Biochemist: The target is Mediator of RNA polymerase II transcription subunit 31, from sordariomyceta, and the binder is a 70-residue minibinder.

Target sequence: MAAASSPQDIPMPDTQTPPAIPTSTSDSEEPKYGGFTRFEVELEFVQSLSSPLYLNHLASQKYLENPAFVAYLSYLQYWALPHYAKYLMYPGPTLKNLELLQQERFRADVLSPDVVGGLMEEGIRAAEAWRGS

Starting design: MSEFERLFERMVKEFRKRYRKYAKERGMSEEETEEAFEEIMKRRRVAAENLPRLVIDAGGADSLEEFLRQ

Backbone model:
């Protein structure tokens, strides 16, 4: 075996799904998603929400008007809990967009190229400010 | 090239710059940074390709057919 285990077989409080994730009912720890666990891919999906281009894509594919998907976005707010937020590279921008996505008005707005352009410009200025500080 | 692939390439390009800064602040070598970046982008592509399944597995819909019907 790969040295008897991969790093993911070793209990690690930071990178495994050791919390009995109260918002996920999957009891299986098998990697279902192209060789990755649910935790790993949900983390990367949530982090993608900081991208206005991706938000616009979701809108154009009609995900943001799909009730099941909107409920999923609400479920994903568990990433705001401190235990989960520590895994986010940019928790401020990421969680802000996740919170805004809970509003129907924002979900409708991100279809607009003007809104997307404004969000991208704000992100550039915010990133430069953080870089400079 | 498909619309999604064009989008994904743009996202990769923008995120690579930010990730290099993030990794440098954490003391990662250049080699470690590029390897970790590629693994992250692999997972992000999988997440995007499996988004309906992620919703279903979280209990948002009973099947792919139900999800797509909405």
């Amino acid at each position: 075996m790969a040295a008897a285990s991969s790093p993911q077989d070793i209990p690690m409080p930071d990178t495994q799904t050791p919390p009995a994730i109260p918002t996920s009912t999957s009891d299986s720890e098998e990697p279902k998603y192209g060789g990755f666990t649910r935790f790993e891919v949900e983390l990367e999906f949530v982090q993608s929400l900081s991208s206005p281009l991706y938000l616009n894509h979701l809108a154009s594919q009609k995900y943001l008007e799909n009730p099941a998907f909107v409920a999923y976005l609400s479920y994903l707010q568990y990433w705001a809990l401190p235990h989960y937020a520590k895994y986010l590279m940019y928790p401020g921008p990421t969680l802000k967009n996740l919170e805004l996505l809970q509003q129907e008005r924002f979900r409708a707005d991100v279809l607009s190229p003007d809104v997307v352009g404004g969000l991208m410009e704000e992100g550039i200025r915010a990133a430069e400010a953080w870089r400079g500080s | 090239m498909s619309e999604f692939e064009r989008l994904f390439e743009r996202m990769v390009k923008e995120f690579r710059k930010r990730y290099r800064k993030y990794a440098k602040e954490r003391g990662m070598s250049e080699e470690e940074t590029e390897e970790a970046f590629e693994e992250i982008m692999k997972r992000r592509r999988v997440a995007a390709e499996n988004l309906p399944r992620l919703v279903i597995d979280a209990g948002g819909a009973d099947s792919l057919e139900e999800f797509l019907r909405q």

What is the site like?

Structural biologist: It is mostly helical, with aromatic target residues such as F45, Y63, F69 and Y72, the charged R38 and E44, and a loop carrying Y33 and F36. Every structure and change in binding I describe is computed, not measured.

Biochemist: The first step is E65->D, in the binder's third helix, where the glutamate has no lasting target contact. Does it give better affinity than the starting design has?

Structural biologist: No, predicted affinity is about equal. The shorter aspartate also finds no steady partner, and binder R53 loses contact with target K32. Only improvements are carried forward, so the starting design stays.

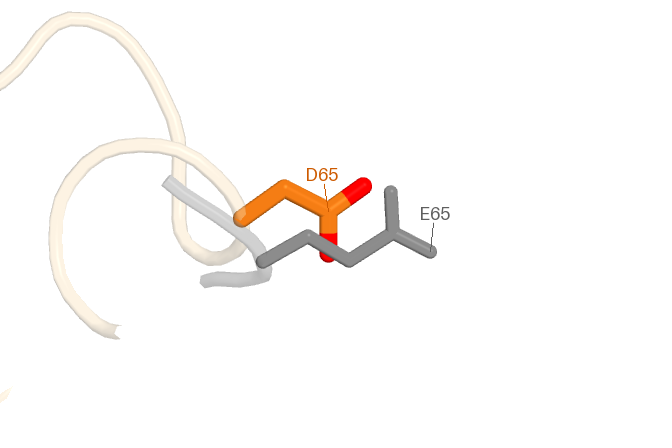
Binder substitution E65->D, with the old side chain gray and the new one orange; target residues, blue in close-ups, are too distant to appear here. In every panel, a dashed line is a polar contact in that particular model; the text follows the consensus of the predictions, so the two can differ.

Biochemist: Binder F4 grazes target H57, and binder P52 rests against target Y63. Is F4->L with P52->K bad news for binding?

Structural biologist: Yes, predicted binding suffers badly. No reliable pose emerges, so I can't describe new contacts. A long, charged lysine may fit poorly where proline meets an aromatic ring, but either substitution could be responsible.

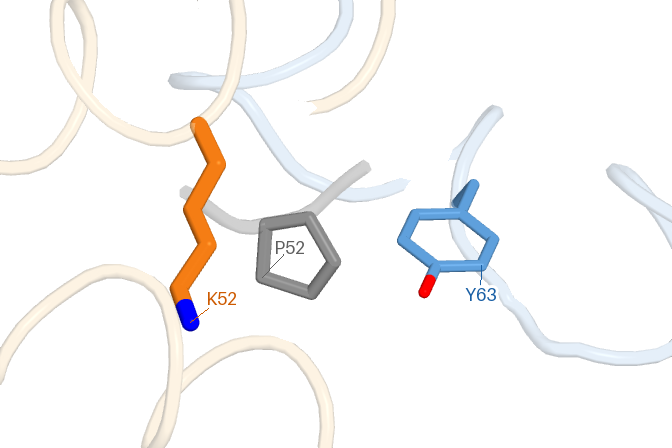
P52->K beside target Y63, with the variant laid onto the earlier design's pose.

Biochemist: R43, in the binder's second helix, touches target F36 and E40 and forms a salt bridge with E44. How does R43->W affect recognition of the target?

Structural biologist: Modelled recognition suffers greatly. Tryptophan still meets target F36 and E44, but the E40 contact and the salt bridge go. A rigid, bulky ring probably suits this acidic patch less well than a flexible chain does.

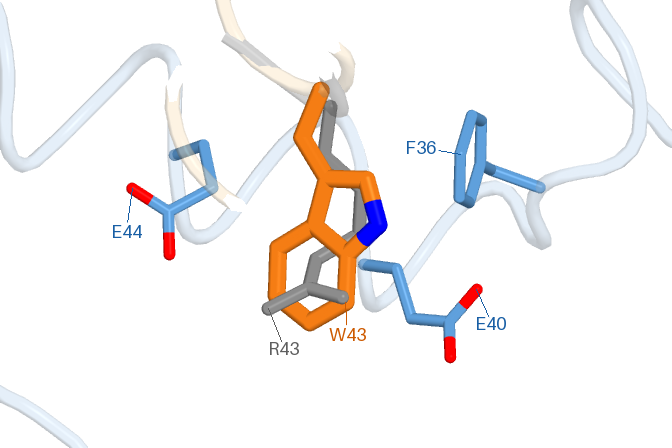
R43->W with target F36, E40 and E44.

Biochemist: Binder K17 has no steady partner, while R53 lies against target K32 and Y33 and hydrogen-bonds to the K32 backbone. What would you expect K17->R with R53->E to do to binding strength?

Structural biologist: Probably nothing. The glutamate keeps the contact with target Y33 and lets go of K32, which suggests that hydrogen bond is dispensable.

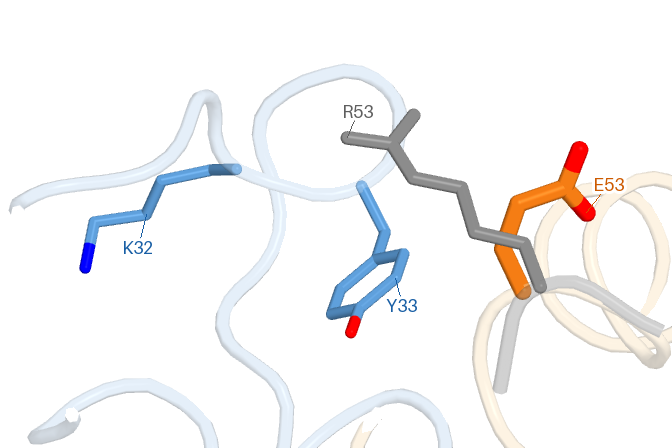
R53->E with target K32 and Y33.

Biochemist: K21, in the binder's first helix, only brushes target A127. Characterise the effect of K21->A on binding.

Structural biologist: Neutral: predicted binding is essentially unaltered. Alanine makes no persistent contact, and the lysine was probably too peripheral to contribute much.

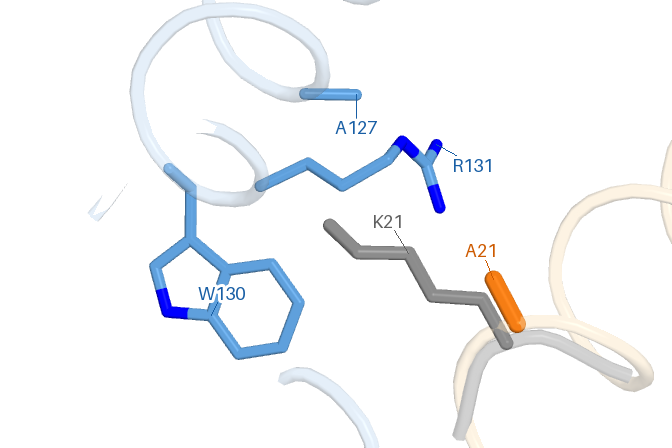
K21->A with target A127, W130 and R131.

Biochemist: Next come R53->W, at the arginine touching target K32 and Y33, and V55->F, at a valine nestled against target A68, F69 and Y72. Is this variant worse at binding than the best design so far?

Structural biologist: Yes, it is predicted to be worse. Tryptophan only skims Y33. Phenylalanine keeps the valine's partners, but binder F67 loses target N66 and A68. The larger ring may crowd its neighbours, though the two substitutions aren't separated here.

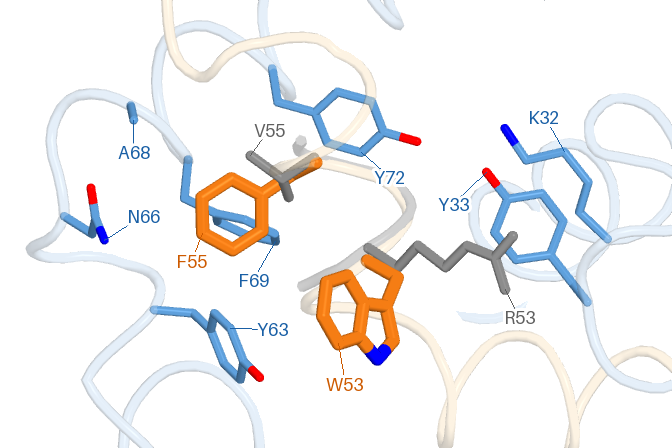
V55->F and R53->W among target residues including K32, Y33, A68, F69 and Y72.

Biochemist: A61, in the binder's third helix, hardly reaches target A68. Does A61->P give better affinity than the best design so far has?

Structural biologist: Yes, better predicted affinity. The binder shifts, and proline settles against target A71, Y72 and Y75, with a backbone hydrogen bond to R38. Binder Y19 and A48 gain backbone hydrogen bonds to target Y90 and Y54 respectively, while some packing on target F36 and E44 is lost. Proline's compact ring likely suits the tyrosines, and it may also steady the backbone. This becomes the best design so far.

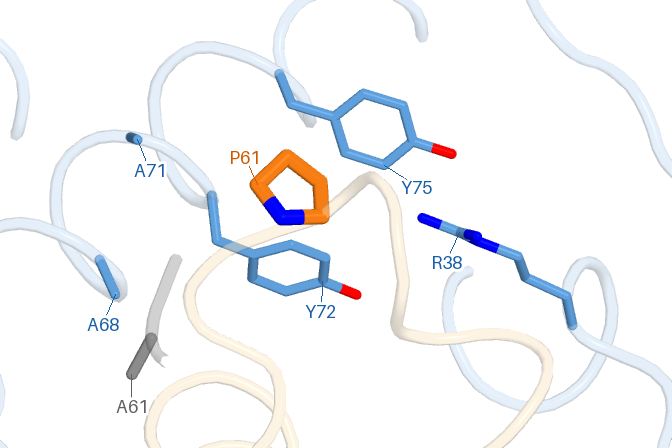
A61->P with target R38, A68, A71, Y72 and Y75, the old binder laid onto the new pose.

Biochemist: Binder Y22 leans on target M89, and binder R44 forms a salt bridge with target E44. Frankly, is Y22->V with R44->H bad news?

Structural biologist: Yes, computed binding falls sharply. Valine still reaches M89, but histidine only grazes target E44, S48 and Y54. The pose moves, and the hydrogen bonds from binder Y19 and A48 disappear. A shorter, mostly uncharged histidine is a poor stand-in for arginine in a salt bridge, which may explain it, although the valine could share the blame.

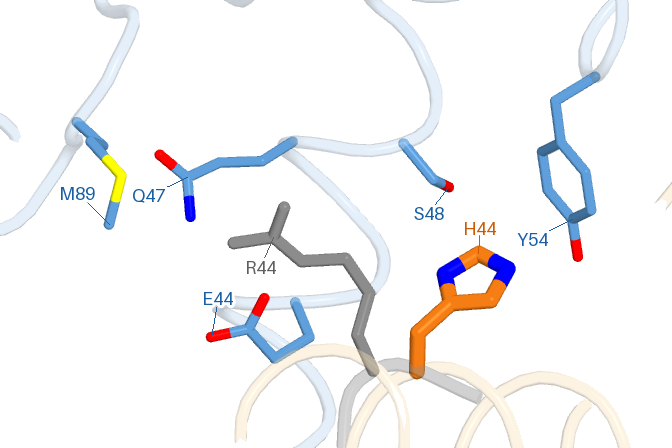
R44->H with target E44, Q47, S48, Y54 and M89.

Biochemist: Binder R10 touches target L53, and binder R43 now touches just target F36. Help me understand what R10->I with R43->M does to recognition.

Structural biologist: Predicted recognition looks essentially the same. Isoleucine keeps L53, and methionine lies along target F36, E40 and E44. In this pose both arginines seem to serve mainly as packing surfaces, and methionine, unlike tryptophan, preserves a slender, flexible shape at 43.

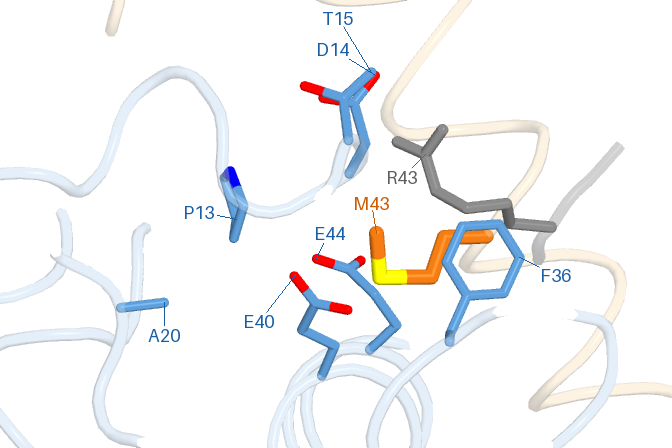
R43->M with nearby target residues, including F36, E40 and E44.

Biochemist: V46, in the binder's second helix, sits against target Y33. What should V46->I do to binding strength, if anything?

Structural biologist: I expect no real change. Isoleucine meets the same tyrosine, and its extra carbon apparently finds nothing more to grip.

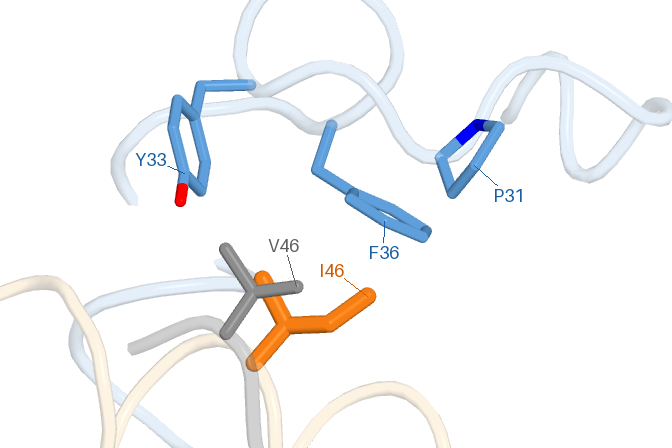
V46->I with target P31, Y33 and F36.

Biochemist: Y19, in the binder's first helix, contacts target M89 and makes that backbone hydrogen bond to Y90. How would you characterise Y19->W?

Structural biologist: Neutral, by prediction. Tryptophan keeps M89 but loses the hydrogen bond, and binder V55 and L64 lose some packing. Either aromatic ring seems adequate beside the methionine.

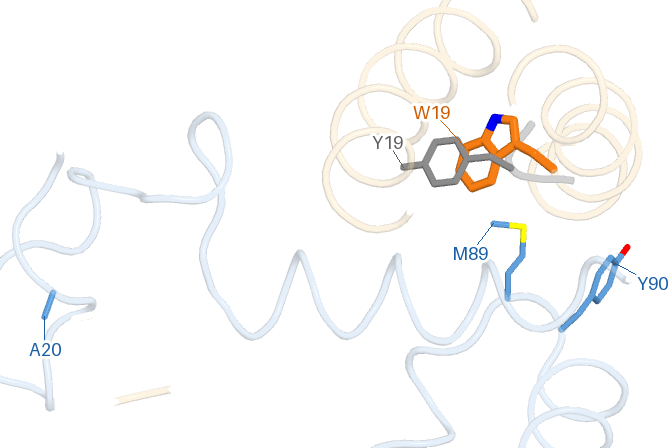
Y19->W with target A20, M89 and Y90.

Biochemist: L68, in the binder's third helix, rests on target R38. Is the L68->V variant worse at binding than the best design so far?

Structural biologist: No, it is modelled as equivalent. The shorter valine scarcely reaches R38, so that packing probably adds little. We still carry only A61->P.

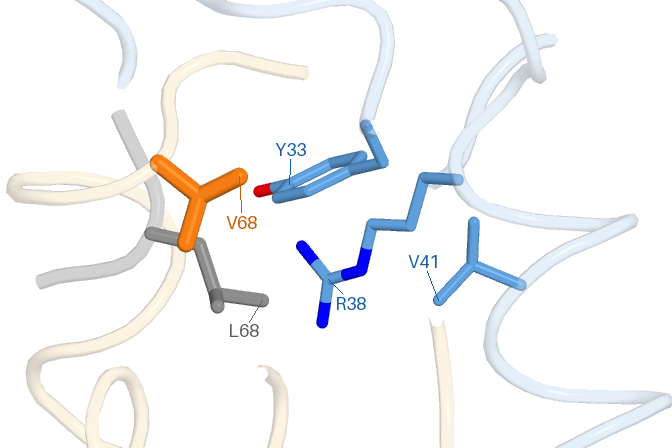
L68->V with target Y33, R38 and V41.

Biochemist: Now E65->D and L68->V come together. Binder E65 just brushes target R38, where L68 rests. Does the pair give better affinity?

Structural biologist: Yes, predicted affinity improves. Aspartate forms a salt bridge with target R38, makes side-chain and backbone hydrogen bonds to Y33, and touches P31. Valine fits against target P31 and Y33, while binder L64 gains Y33 and binder R69 gains P31.

Each substitution is neutral alone, although the lone E65->D step precedes the proline. My inference is that two shorter side chains together let the third helix settle against the target's loop. Both join the best design so far.

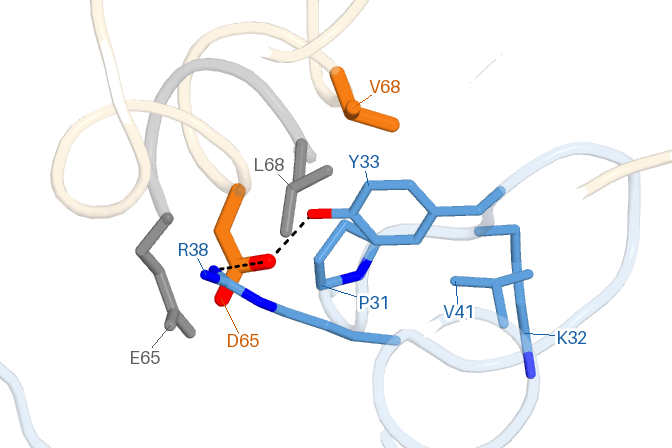
E65->D and L68->V with target P31, K32, Y33, R38 and V41.

Biochemist: Binder R44 still pairs with target E44, and binder L64 lies against target Y33 and R38. Is R44->E with L64->Y bad news for binding?

Structural biologist: Yes, predicted binding suffers severely, and there is no trustworthy pose to inspect. Glutamate would face another negative charge, and tyrosine might crowd the loop. Either or both could do the damage.

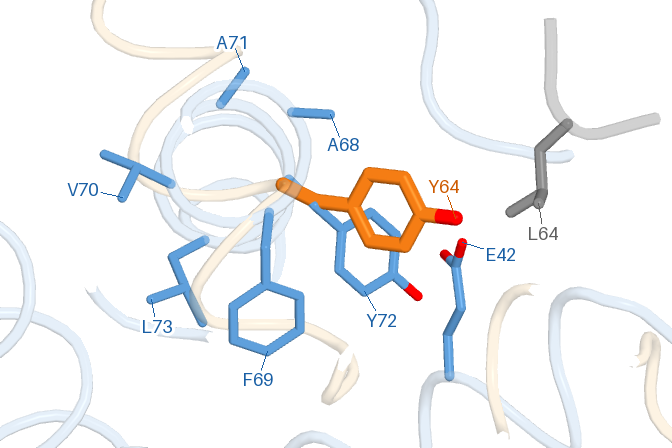
L64->Y laid onto the earlier design's pose, with target residues including E42, F69 and Y72.

Biochemist: Binder F15 now contacts target S51, while binder D62 lightly touches target T15 and Q16. How do F15->D and D62->E affect recognition?

Structural biologist: Modelled recognition is far poorer. The new aspartate only skims target Y90, and the glutamate has no stable partner. The binder shifts, and its A48 loses the hydrogen bond to target Y54. Replacing a large hydrophobic ring with a small charge plausibly disrupts packing, but D62->E may contribute.

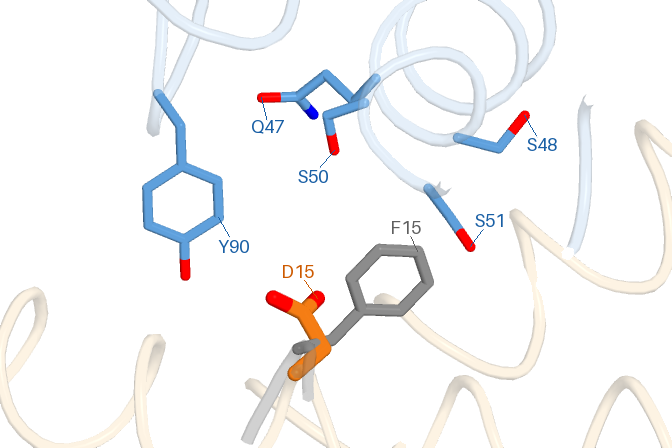
F15->D with target Q47, S48, S50, S51 and Y90.

Biochemist: Binder P61 contacts target Q16, A71, Y72, Y75 and R38, with binder D62 grazing target T15 and Q16. What would you expect P61->A with D62->E to do to binding strength?

Structural biologist: I expect them to weaken it greatly. Alanine hardly reaches target A68, glutamate again finds no steady contact, and the pose shifts, breaking hydrogen bonds from the first helix to target S50 and Y90. Proline's earlier benefit points to its removal as a cause, though D62->E never appears alone.

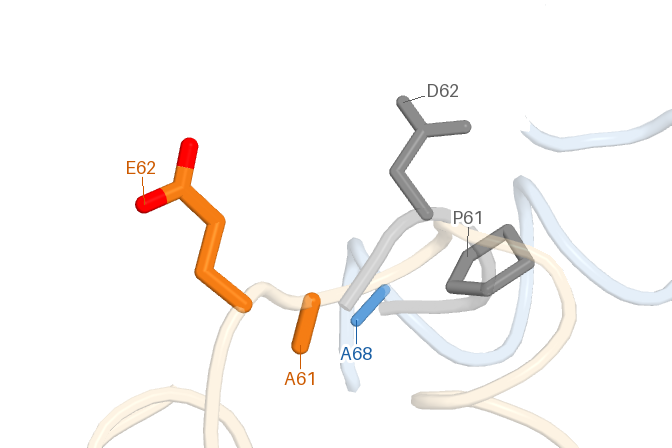
P61->A and D62->E with target A68, the old binder laid onto the new pose.

Biochemist: V55, in the binder's second helix, sits against target F69 and Y72. Is the V55->L variant worse at binding than the best design so far?

Structural biologist: Yes, it is predicted to be much worse. Leucine keeps both partners, but binder I56 loses target F69, and binder P61 loses target A71 and Y75. The space seems sized for valine, with larger side chains displacing their neighbours, which also fits the earlier phenylalanine variant.

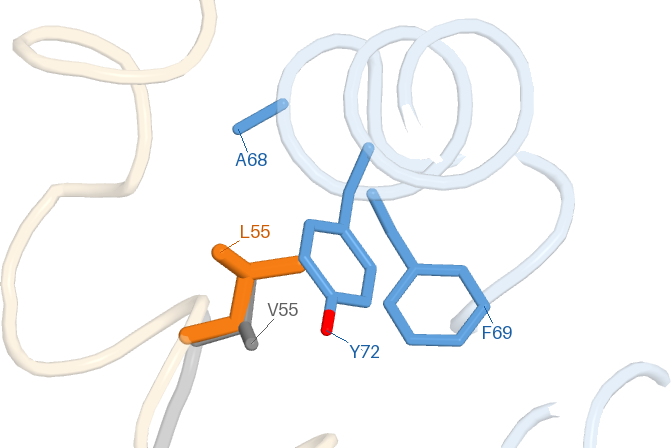
V55->L with target A68, F69 and Y72.

Biochemist: Which design is best overall?

Structural biologist: The one carrying A61->P, E65->D and L68->V, all in the third helix. It is predicted to bind far better than the start, with a confidently modelled interface.

Final design: MSEFERLFERMVKEFRKRYRKYAKERGMSEEETEEAFEEIMKRRRVAAENLPRLVIDAGGPDSLDEFVRQ

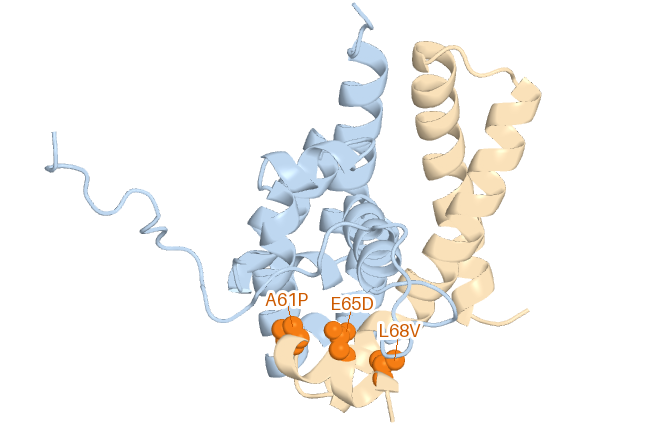
The whole final complex, with the target pale blue, the binder pale orange, and the side chains from A61->P, E65->D and L68->V as orange spheres.

Biochemist: So what does this target want from a binder?

Structural biologist: The predictions favour compact nonpolar side chains against its aromatic surface: binder P52 against target F45, Y63 and F69, binder V55 against F69 and Y72, and binder P61 against Y72 and Y75. Near target P31, Y33 and R38, they favour a short acid at binder position 65 together with valine at 68. The best design also keeps binder R44 opposite target E44, binder F15 against target S51, and aromatic residues at binder positions 19 and 22 beside target M89.

Binder positions 10, 17, 21, 46 and 53 each tolerate a change without predicted gain. The clearest things to avoid are enlarging binder V55 and putting a bulky ring at 43. The predictions also caution against losing the binder's positive charge at 44, introducing charge at 15 or 52, and removing the proline at 61, though those setbacks all come from paired substitutions.